An aspartate on a helix of the target, a polymerase nucleotidyl transferase domain-containing protein, places a negative charge beside an exposed patch of valine and leucine. The binder is a 116-residue nanobody, numbered sequentially rather than by an antibody scheme. All structures and binding effects here are computed predictions, not laboratory measurements.

Target sequence: MAAPARSPDSDHLRAVLAARRAEVRRTLAKYGAFDAKLFGSVARGDAGPNSDIDLMVSIEAPEYEQVVSMLGLADELSELLGAKVDVVARGVAKDVVSETAVADMIDV

Starting binder: EVQLVESGGGLVQPGRSLTLSCAASGFTFSSYVMGWYRQAPGKQRELVAAIGSHSALYADSVKGRFTISRDNAKNSIYLQMNSLRPEDTALYYCAAYNVNTREYYWGQGTQVTVSS

Modelled complex:
């Protein structure tokens, strides 16, 4: 049996992200965020109608600054993309990092 | 001038509740990620909770017990602290982080003491 195709919501959200890639990268750079990866259901291709765009980033800063940057990035990117974006910093959410397969991530 | 004024601290018994408030002035409130931090004697200042426009993040030690909220019309954030424990005793600081300028501002703090 062939693997199932990507869900329509996954295709849509990936397209939204791709259409604004340059603006997304500028916003990430504004916060000093680098090595951004798309992960979660959108990256896997099984997103549903209520799925978020999940981004994992690195930020070289003290933990409290990473926390506020994660929230600021999520707000700005959600507004930019017209979809809910969650941002996870590797230095803050180490459980999410260790539980996320690298092969499921997509370069942003 | 940016100012953050905390209030609502006090002495309470374990298991009780307190609500902290932070009134902000001197900046465009909606452009800031807001938060509560605390510092106990002999310890480093630590994050308690932070809130953006759409979501909040909590320290593991307070999840399920504390709730951060913001009211942009009143330029204020709040921290509802339920099921207080002696280890929550600390000086609680309101903080603002401007995502555009990367500036941090801190209040002077309000003391919370949880003791029998």
């Amino acid at each position: 049996m062939a693997a199932p195709a990507r869900s329509p919501d996954s295709d849509h959200l990936r397209a939204v992200l791709a259409a604004r890639r340059a603006e997304v990268r500028r916003t990430l750079a504004k916060y000093g965020a680098f090595d951004a990866k798309l992960f979660g259901s959108v990256a896997r291709g099984d997103a549903g109608p209520n799925s978020d765009i999940d981004l994992m980033v690195s930020i070289e800063a003290p933990e409290y600054e990473q926390v506020v940057s994660m929230l600021g990035l999520a707000d700005e990117l959600s507004e930019l993309l017209g979809a809910k974006v969650d941002v996870v910093a590797r230095g803050v959410a180490k459980d999410v990092v260790s539980e996320t397969a690298v092969a499921d991530m997509i370069d942003v | 001038e940016v100012q953050l004024v905390e209030s609502g601290g006090g002495l309470v018994q374990p298991g009780r509740s307190l609500t902290l408030s932070c009134a902000a002035s001197g900046f465009t409130f909606s452009s800031y990620v807001m938060g509560w931090y605390r510092q106990a004697p002999g310890k480093q200042r630590e994050l308690v909770a932070a809130i953006g426009s759409h979501s909040a993040l909590y320290a593991d030690s307070v999840k399920g017990r504390f709730t951060i909220s913001r009211d942009n019309a009143k330029n204020s954030i709040y921290l509802q602290m339920n099921s207080l424990r002696p280890e929550d005793t600390a000086l609680y600081y309101c903080a603002a982080y401007n995502v555009n300028t990367r500036e941090y501002y801190w209040g002077q703090g309000t003391q919370v003491t949880v003791s029998s």

In the starting design, the first baseline, Ser53 and His54 of CDR2 hydrogen-bond to that aspartate, target Asp75. Binder Val33, Leu47, Leu57 and Tyr97 cover the patch formed by target Val67, Val68 and Leu71. CDR3 also reaches target Lys30, Tyr31 and Tyr64.

## Variant 1

Judged against the baseline, p.Val33Arg + p.His54Lys + p.Ser55Trp + p.Tyr104Arg confers diminished predicted binding. In the baseline, Val33 of CDR1 rests on target Val68 and Leu71, His54 bonds to Asp75, Ser55 grazes Leu71, and Tyr104 lies against Tyr64. The variant has no reliable pose. A charge on the hydrophobic patch may be costly, but no mutation is isolated.

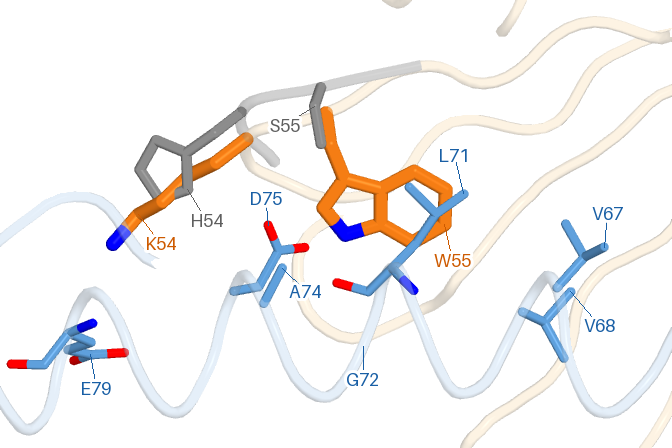
Mutations p.His54Lys + p.Ser55Trp are overlaid on the baseline pose near target Leu71 and Asp75, with old side chains gray, new ones orange and target residues blue. These views use one predicted model apiece and draw its polar contacts as dashes; the text goes by what most predictions agree on, which may be fewer bonds.

## Variant 2

When p.Gly52Tyr is applied, binding is expected to weaken. Gly52 of CDR2 sits just within reach of target Leu71 and Asp75. There may be no room for a ring here, although the variant's placement is too uncertain to show it.

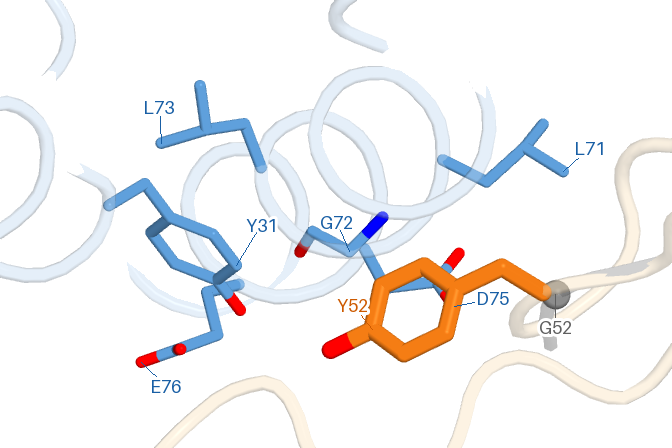
Mutation p.Gly52Tyr is overlaid on the baseline pose near target Leu71, Gly72 and Asp75.

## Variant 3

The p.Val33Ser + p.Gly52Lys + p.Val99Asn + p.Asn100Gln variant is a worse predicted binder than the baseline. It replaces the valines that meet target Val68, Leu71 and Tyr31, lengthens the partner of target Lys30, and adds bulk at position 52. Lost hydrophobic contact and crowding are both plausible, but no dependable pose separates them.

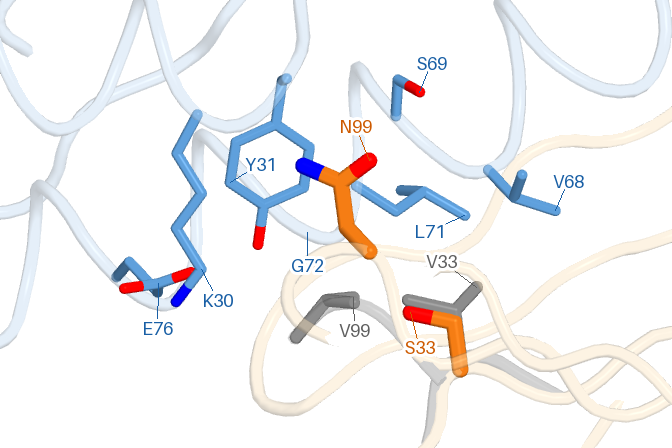
Mutations p.Val33Ser + p.Val99Asn are overlaid on the baseline pose near target Tyr31, Val68 and Leu71.

## Variant 4

The CDR3 mutation p.Asn100Ser leaves predicted binding about as it is. Asn100 hydrogen-bonds to target Lys30 in the baseline. The shorter serine cannot be placed with confidence, but the outcome suggests that the amide is dispensable.

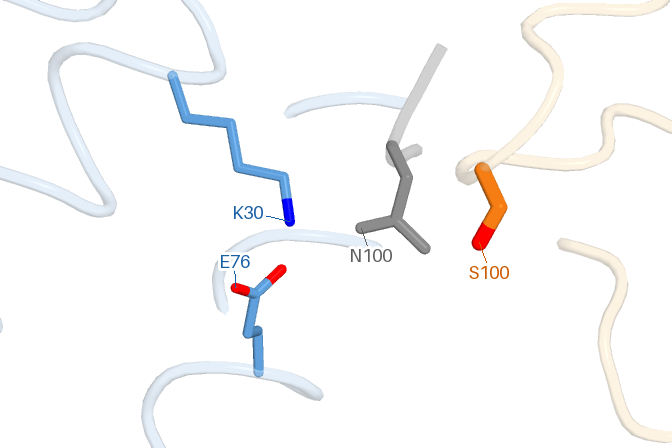
Mutation p.Asn100Ser is shown with target Lys30 and Glu76.

## Variant 5

Mutation p.Tyr97Phe is roughly neutral for modelled binding. Tyr97 of CDR3 leans on target Val68, and phenylalanine keeps the ring while dropping the hydroxyl. The hydroxyl probably adds little, though the new pose is uncertain.

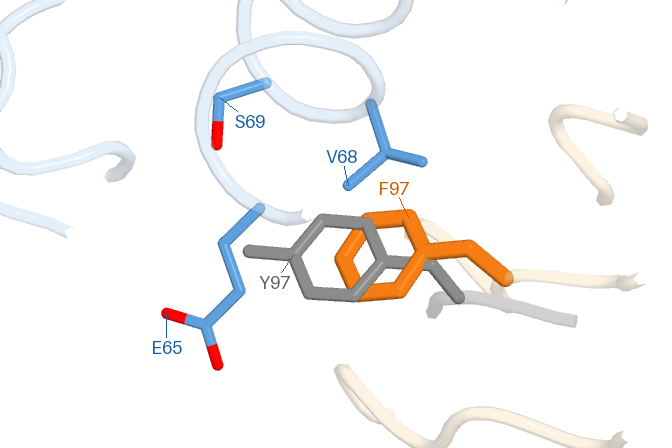
Mutation p.Tyr97Phe is shown with target Glu65, Val68 and Ser69.

## Variant 6

Against the baseline, p.His54Asn confers no clear change in computed binding. His54 hydrogen-bonds to target Asp75. Asparagine could donate a similar bond, or the bond may matter little, and without a trustworthy pose the question stays open.

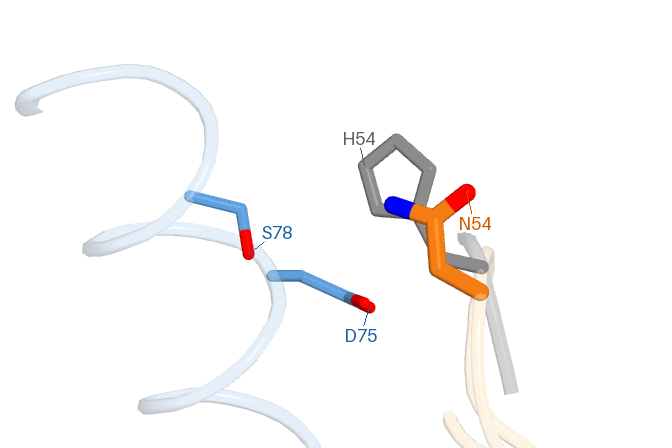
Mutation p.His54Asn is shown with target Asp75 and Ser78.

## Variant 7

With p.Arg102Gly applied, binding is expected to persist largely unchanged. Arg102 of CDR3 bonds to the backbone of target Lys30 and lies against Tyr31. Removing the whole side chain costs little, so these contacts seem peripheral, although the variant's geometry is unresolved.

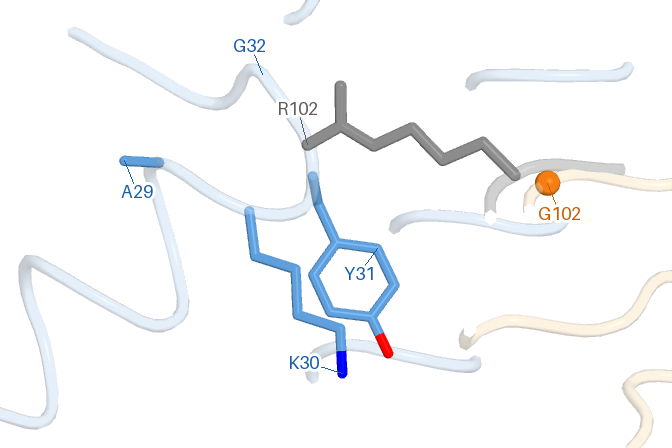
Mutation p.Arg102Gly is shown with target Lys30 and Tyr31.

## Variant 8

The p.His54Tyr + p.Tyr97Trp + p.Asn100Ser + p.Tyr104Phe variant is predicted to bind about as well as the baseline. Tyr54 rests against target Asp75 in place of a hydrogen bond, and Ser100 lets go of Lys30. Trp97 adds target Glu65 to its Val68 contact, Phe104 spans Tyr64 and Val68, and Arg102 gains a bond to the Tyr31 backbone. Broader aromatic contact may offset the lost bonds.

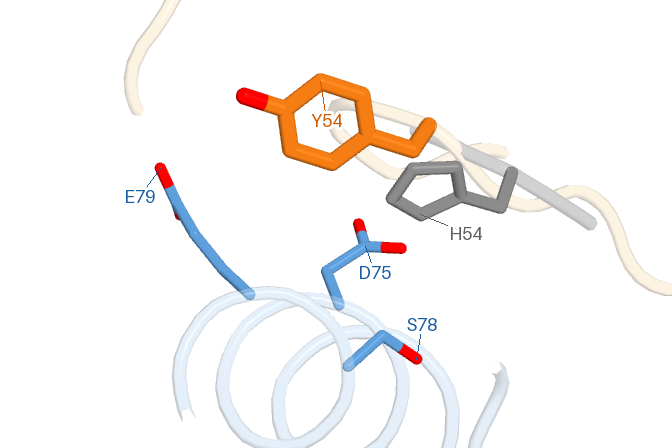
Mutation p.His54Tyr is shown with target Asp75, Ser78 and Glu79.

## Variant 9

The CDR3 mutation p.Tyr104Arg leaves modelled binding essentially as it is. Like the tyrosine, arginine lies along target Tyr64, and it adds a hydrogen bond there, while binder His54 loses its bond to Asp75. Position 104 apparently needs no ring, and this mutation alone is unlikely to explain variant 1.

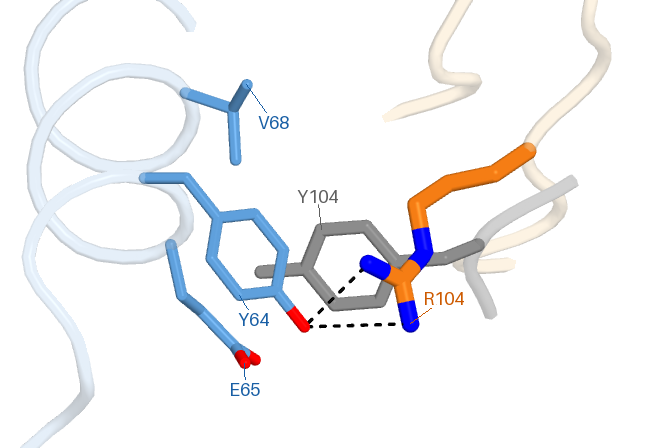
Mutation p.Tyr104Arg is shown with target Tyr64, Glu65 and Val68.

## Variant 10

The set p.His54Tyr + p.Ala56Ser + p.Tyr97Trp + p.Asn100Ser is about neutral for predicted binding. Tyr54 bonds through its backbone to target Asp75 and presses on Asp75 and Ser78. Ser56 newly brushes target Leu71, Trp97 stays on Val68, and Ser100 gives up Lys30. Binder framework Asp60 also comes near the like charge of target Asp95. Small gains and losses may cancel.

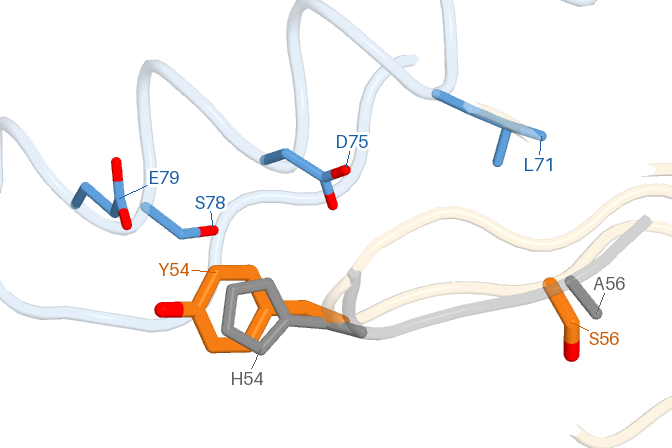
Mutations p.His54Tyr + p.Ala56Ser are shown with target Leu71, Asp75 and Ser78.

## Variant 11

Judged against the baseline, still the starting design, p.Val33Gln + p.Ser55Phe + p.Arg102Tyr + p.Tyr104Met confers diminished computed binding. The original residues touch target Val68, Leu71, Lys30, Tyr31 and Tyr64, and their replacements cannot be reliably located. As in variant 1, a polar residue at 33 accompanies a large ring at 55, so either could contribute.

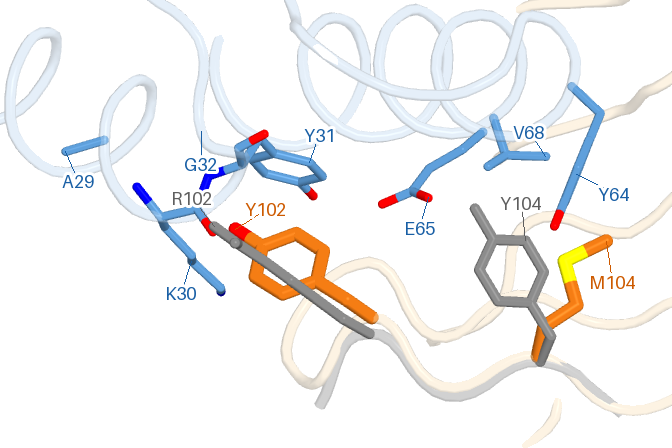
Mutations p.Arg102Tyr + p.Tyr104Met are overlaid on the baseline pose near target Lys30, Tyr31 and Tyr64.

## Variant 12

When p.Leu57Tyr is applied, binding is expected to strengthen greatly. Leu57 of CDR2 meets only target Val67, whereas tyrosine covers Val67 and Val92 and hydrogen-bonds to Glu63. Elsewhere, binder Leu47 gains contact with target Tyr64, Ser55 bonds to Asp86, and His54 loses its bond to Asp75. The longer, flat side chain probably fills hydrophobic surface that leucine leaves open. This variant becomes the baseline.

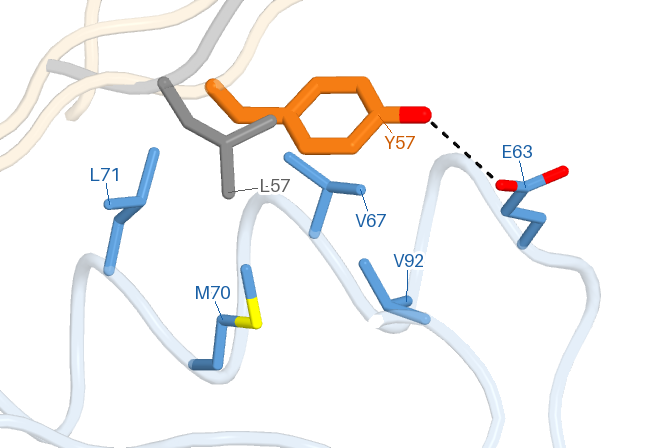
Mutation p.Leu57Tyr is shown with target Glu63, Val67 and Val92.

## Variant 13

The p.His54Thr variant is about as good a predicted binder as the new baseline. There, His54 lies against target Lys84 and bonds to Asp86 and the Val85 backbone. Threonine only skims target Asp75 and Lys84, while binder Tyr57 picks up Met70. The histidine's bonds again seem dispensable, and the mutation is not kept.

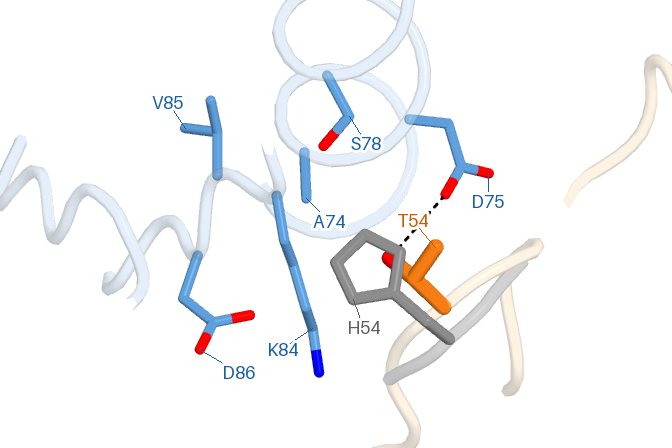
Mutation p.His54Thr is shown with target Asp75, Lys84, Val85 and Asp86.

## Variant 14

The CDR2 mutation p.Ser53Asn strengthens predicted binding. Asparagine keeps the serine's backbone and side-chain hydrogen bonds to target Asp75 and also nestles against it. Binder His54 gains contact with Asp75 and Tyr57 with Met70, while Ser55 loses its bond to Asp86. The larger amide may seat the loop more snugly on the helix. Asn53 joins Tyr57 in the baseline.

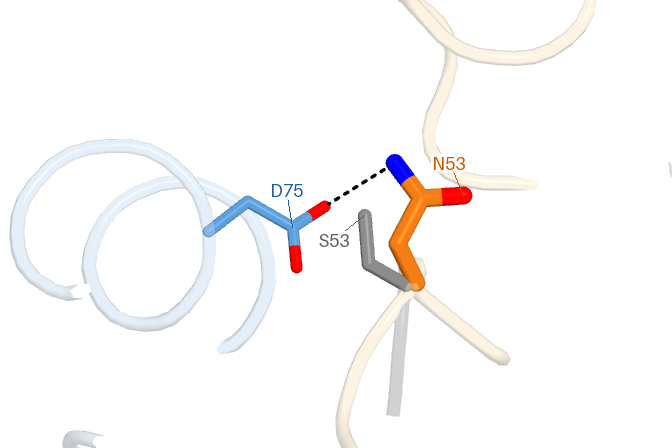
Mutation p.Ser53Asn is shown with target Asp75.

## Variant 15

The set p.Gly52Arg + p.Tyr97Ile + p.Asn100Ser + p.Tyr104Trp is strongly unfavorable for modelled binding. Arg52 presses on target Leu71 and forms a salt bridge with Asp75, but binder Asn53 loses its backbone bond to that aspartate and His54 no longer rests on it. Ile97 and Trp104 retain target Val68 and Tyr64, while Ser100 releases Lys30. Arginine may wedge CDR2 off the helix, which would fit the other Gly52 replacements, though it is not isolated here. The baseline stands.

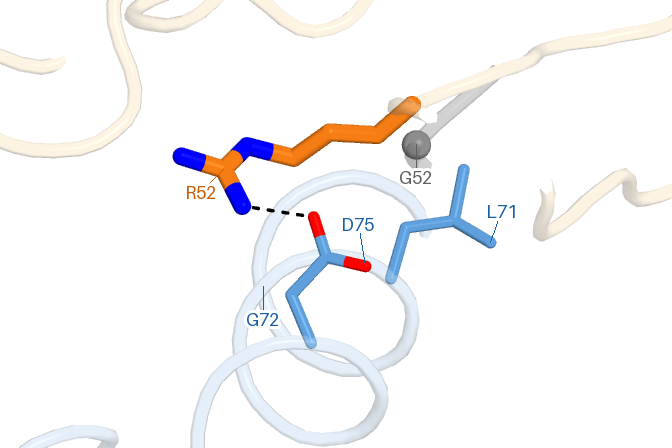
Mutation p.Gly52Arg is shown with target Leu71, Gly72 and Asp75.

## Variant 16

Against the baseline, p.Tyr57Phe confers no appreciable change in predicted binding. Phenylalanine loses the hydrogen bond to target Glu63 but still covers Val67, Met70 and Val92. This points to the ring, more than the hydroxyl, as the source of the gain in variant 12. Tyr57 stays.

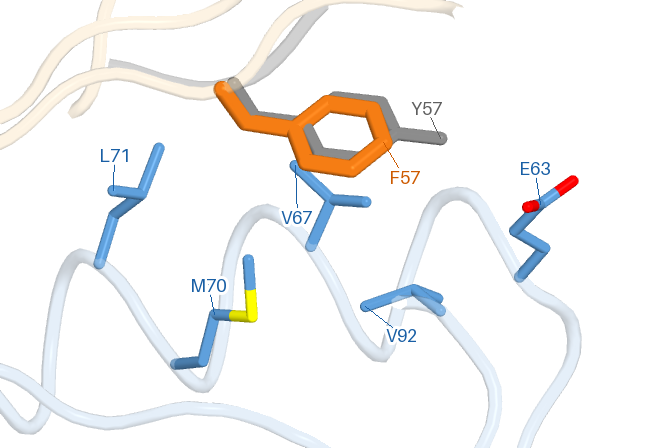
Mutation p.Tyr57Phe is shown with target Glu63, Val67, Met70 and Val92.

## Variant 17

When p.His54Tyr + p.Tyr97Trp + p.Val99Arg + p.Asn100Asp is applied, binding is expected to strengthen. Tyr54 keeps the histidine's contacts with target Asp75 and Ser78, and adds packing and a backbone hydrogen bond to Lys84. Trp97 spans target Val68 and Tyr31. Arg99 trades the valine's Tyr31 contact for Glu76 and a salt bridge with Glu79. Asp100 turns the bond to target Lys30 into a salt bridge, though it sits near the like charge of Glu76.

Tyr54 and Trp97 bring no net gain in variants 8 and 10, which hints that the new charges matter, but the background differs and no mutation is isolated. All four are carried forward.

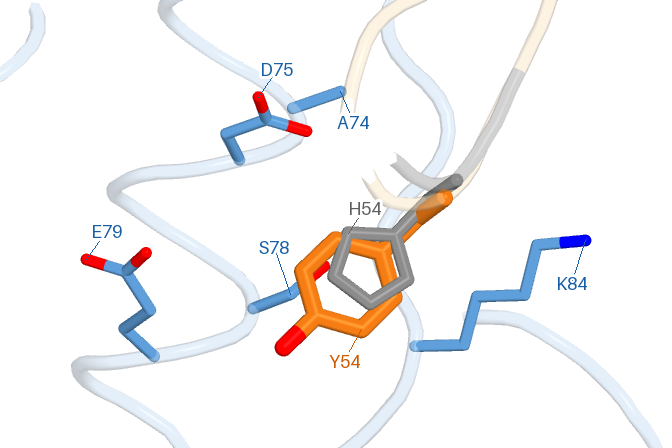
Mutation p.His54Tyr is shown with target Asp75, Ser78 and Lys84.

## The resulting design

The best design is variant 17, which carries p.Ser53Asn + p.His54Tyr + p.Leu57Tyr + p.Tyr97Trp + p.Val99Arg + p.Asn100Asp. It is predicted to bind far better than the start, and its interface is modelled with confidence.

Final binder: EVQLVESGGGLVQPGRSLTLSCAASGFTFSSYVMGWYRQAPGKQRELVAAIGNYSAYYADSVKGRFTISRDNAKNSIYLQMNSLRPEDTALYYCAAWNRDTREYYWGQGTQVTVSS

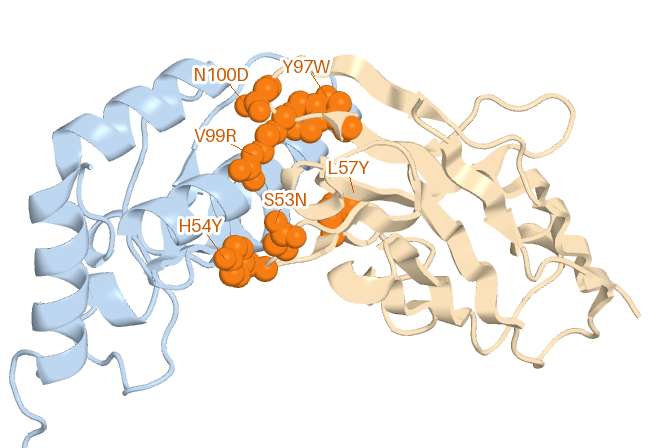
The final complex shows the target in pale blue and the binder in pale orange, with side chains that differ from the start as orange spheres.

## What this target wants

The predictions most clearly favor an aromatic ring at binder position 57, tyrosine or phenylalanine, over target Val67, Met70 and Val92. They also favor asparagine at 53, holding target Asp75 through both backbone and side chain. Binder Val33, Leu47 and an aromatic residue at 97 cover the hydrophobic face of the helix.

As a group, binder Tyr54, Trp97, Arg99 and Asp100 are favored, with the two charges matched to target Glu79 and Lys30. Positions 54, 100, 102 and 104 each tolerate the single replacements tried.

The predictions disfavor large side chains in place of Gly52, even one that forms a salt bridge. Polar residues at 33 and bulky rings at 55 also warrant caution, although that evidence comes only from combined mutations with uncertain poses. Overall, the predictions favor covering the hydrophobic patch while keeping CDR2 close against target Asp75.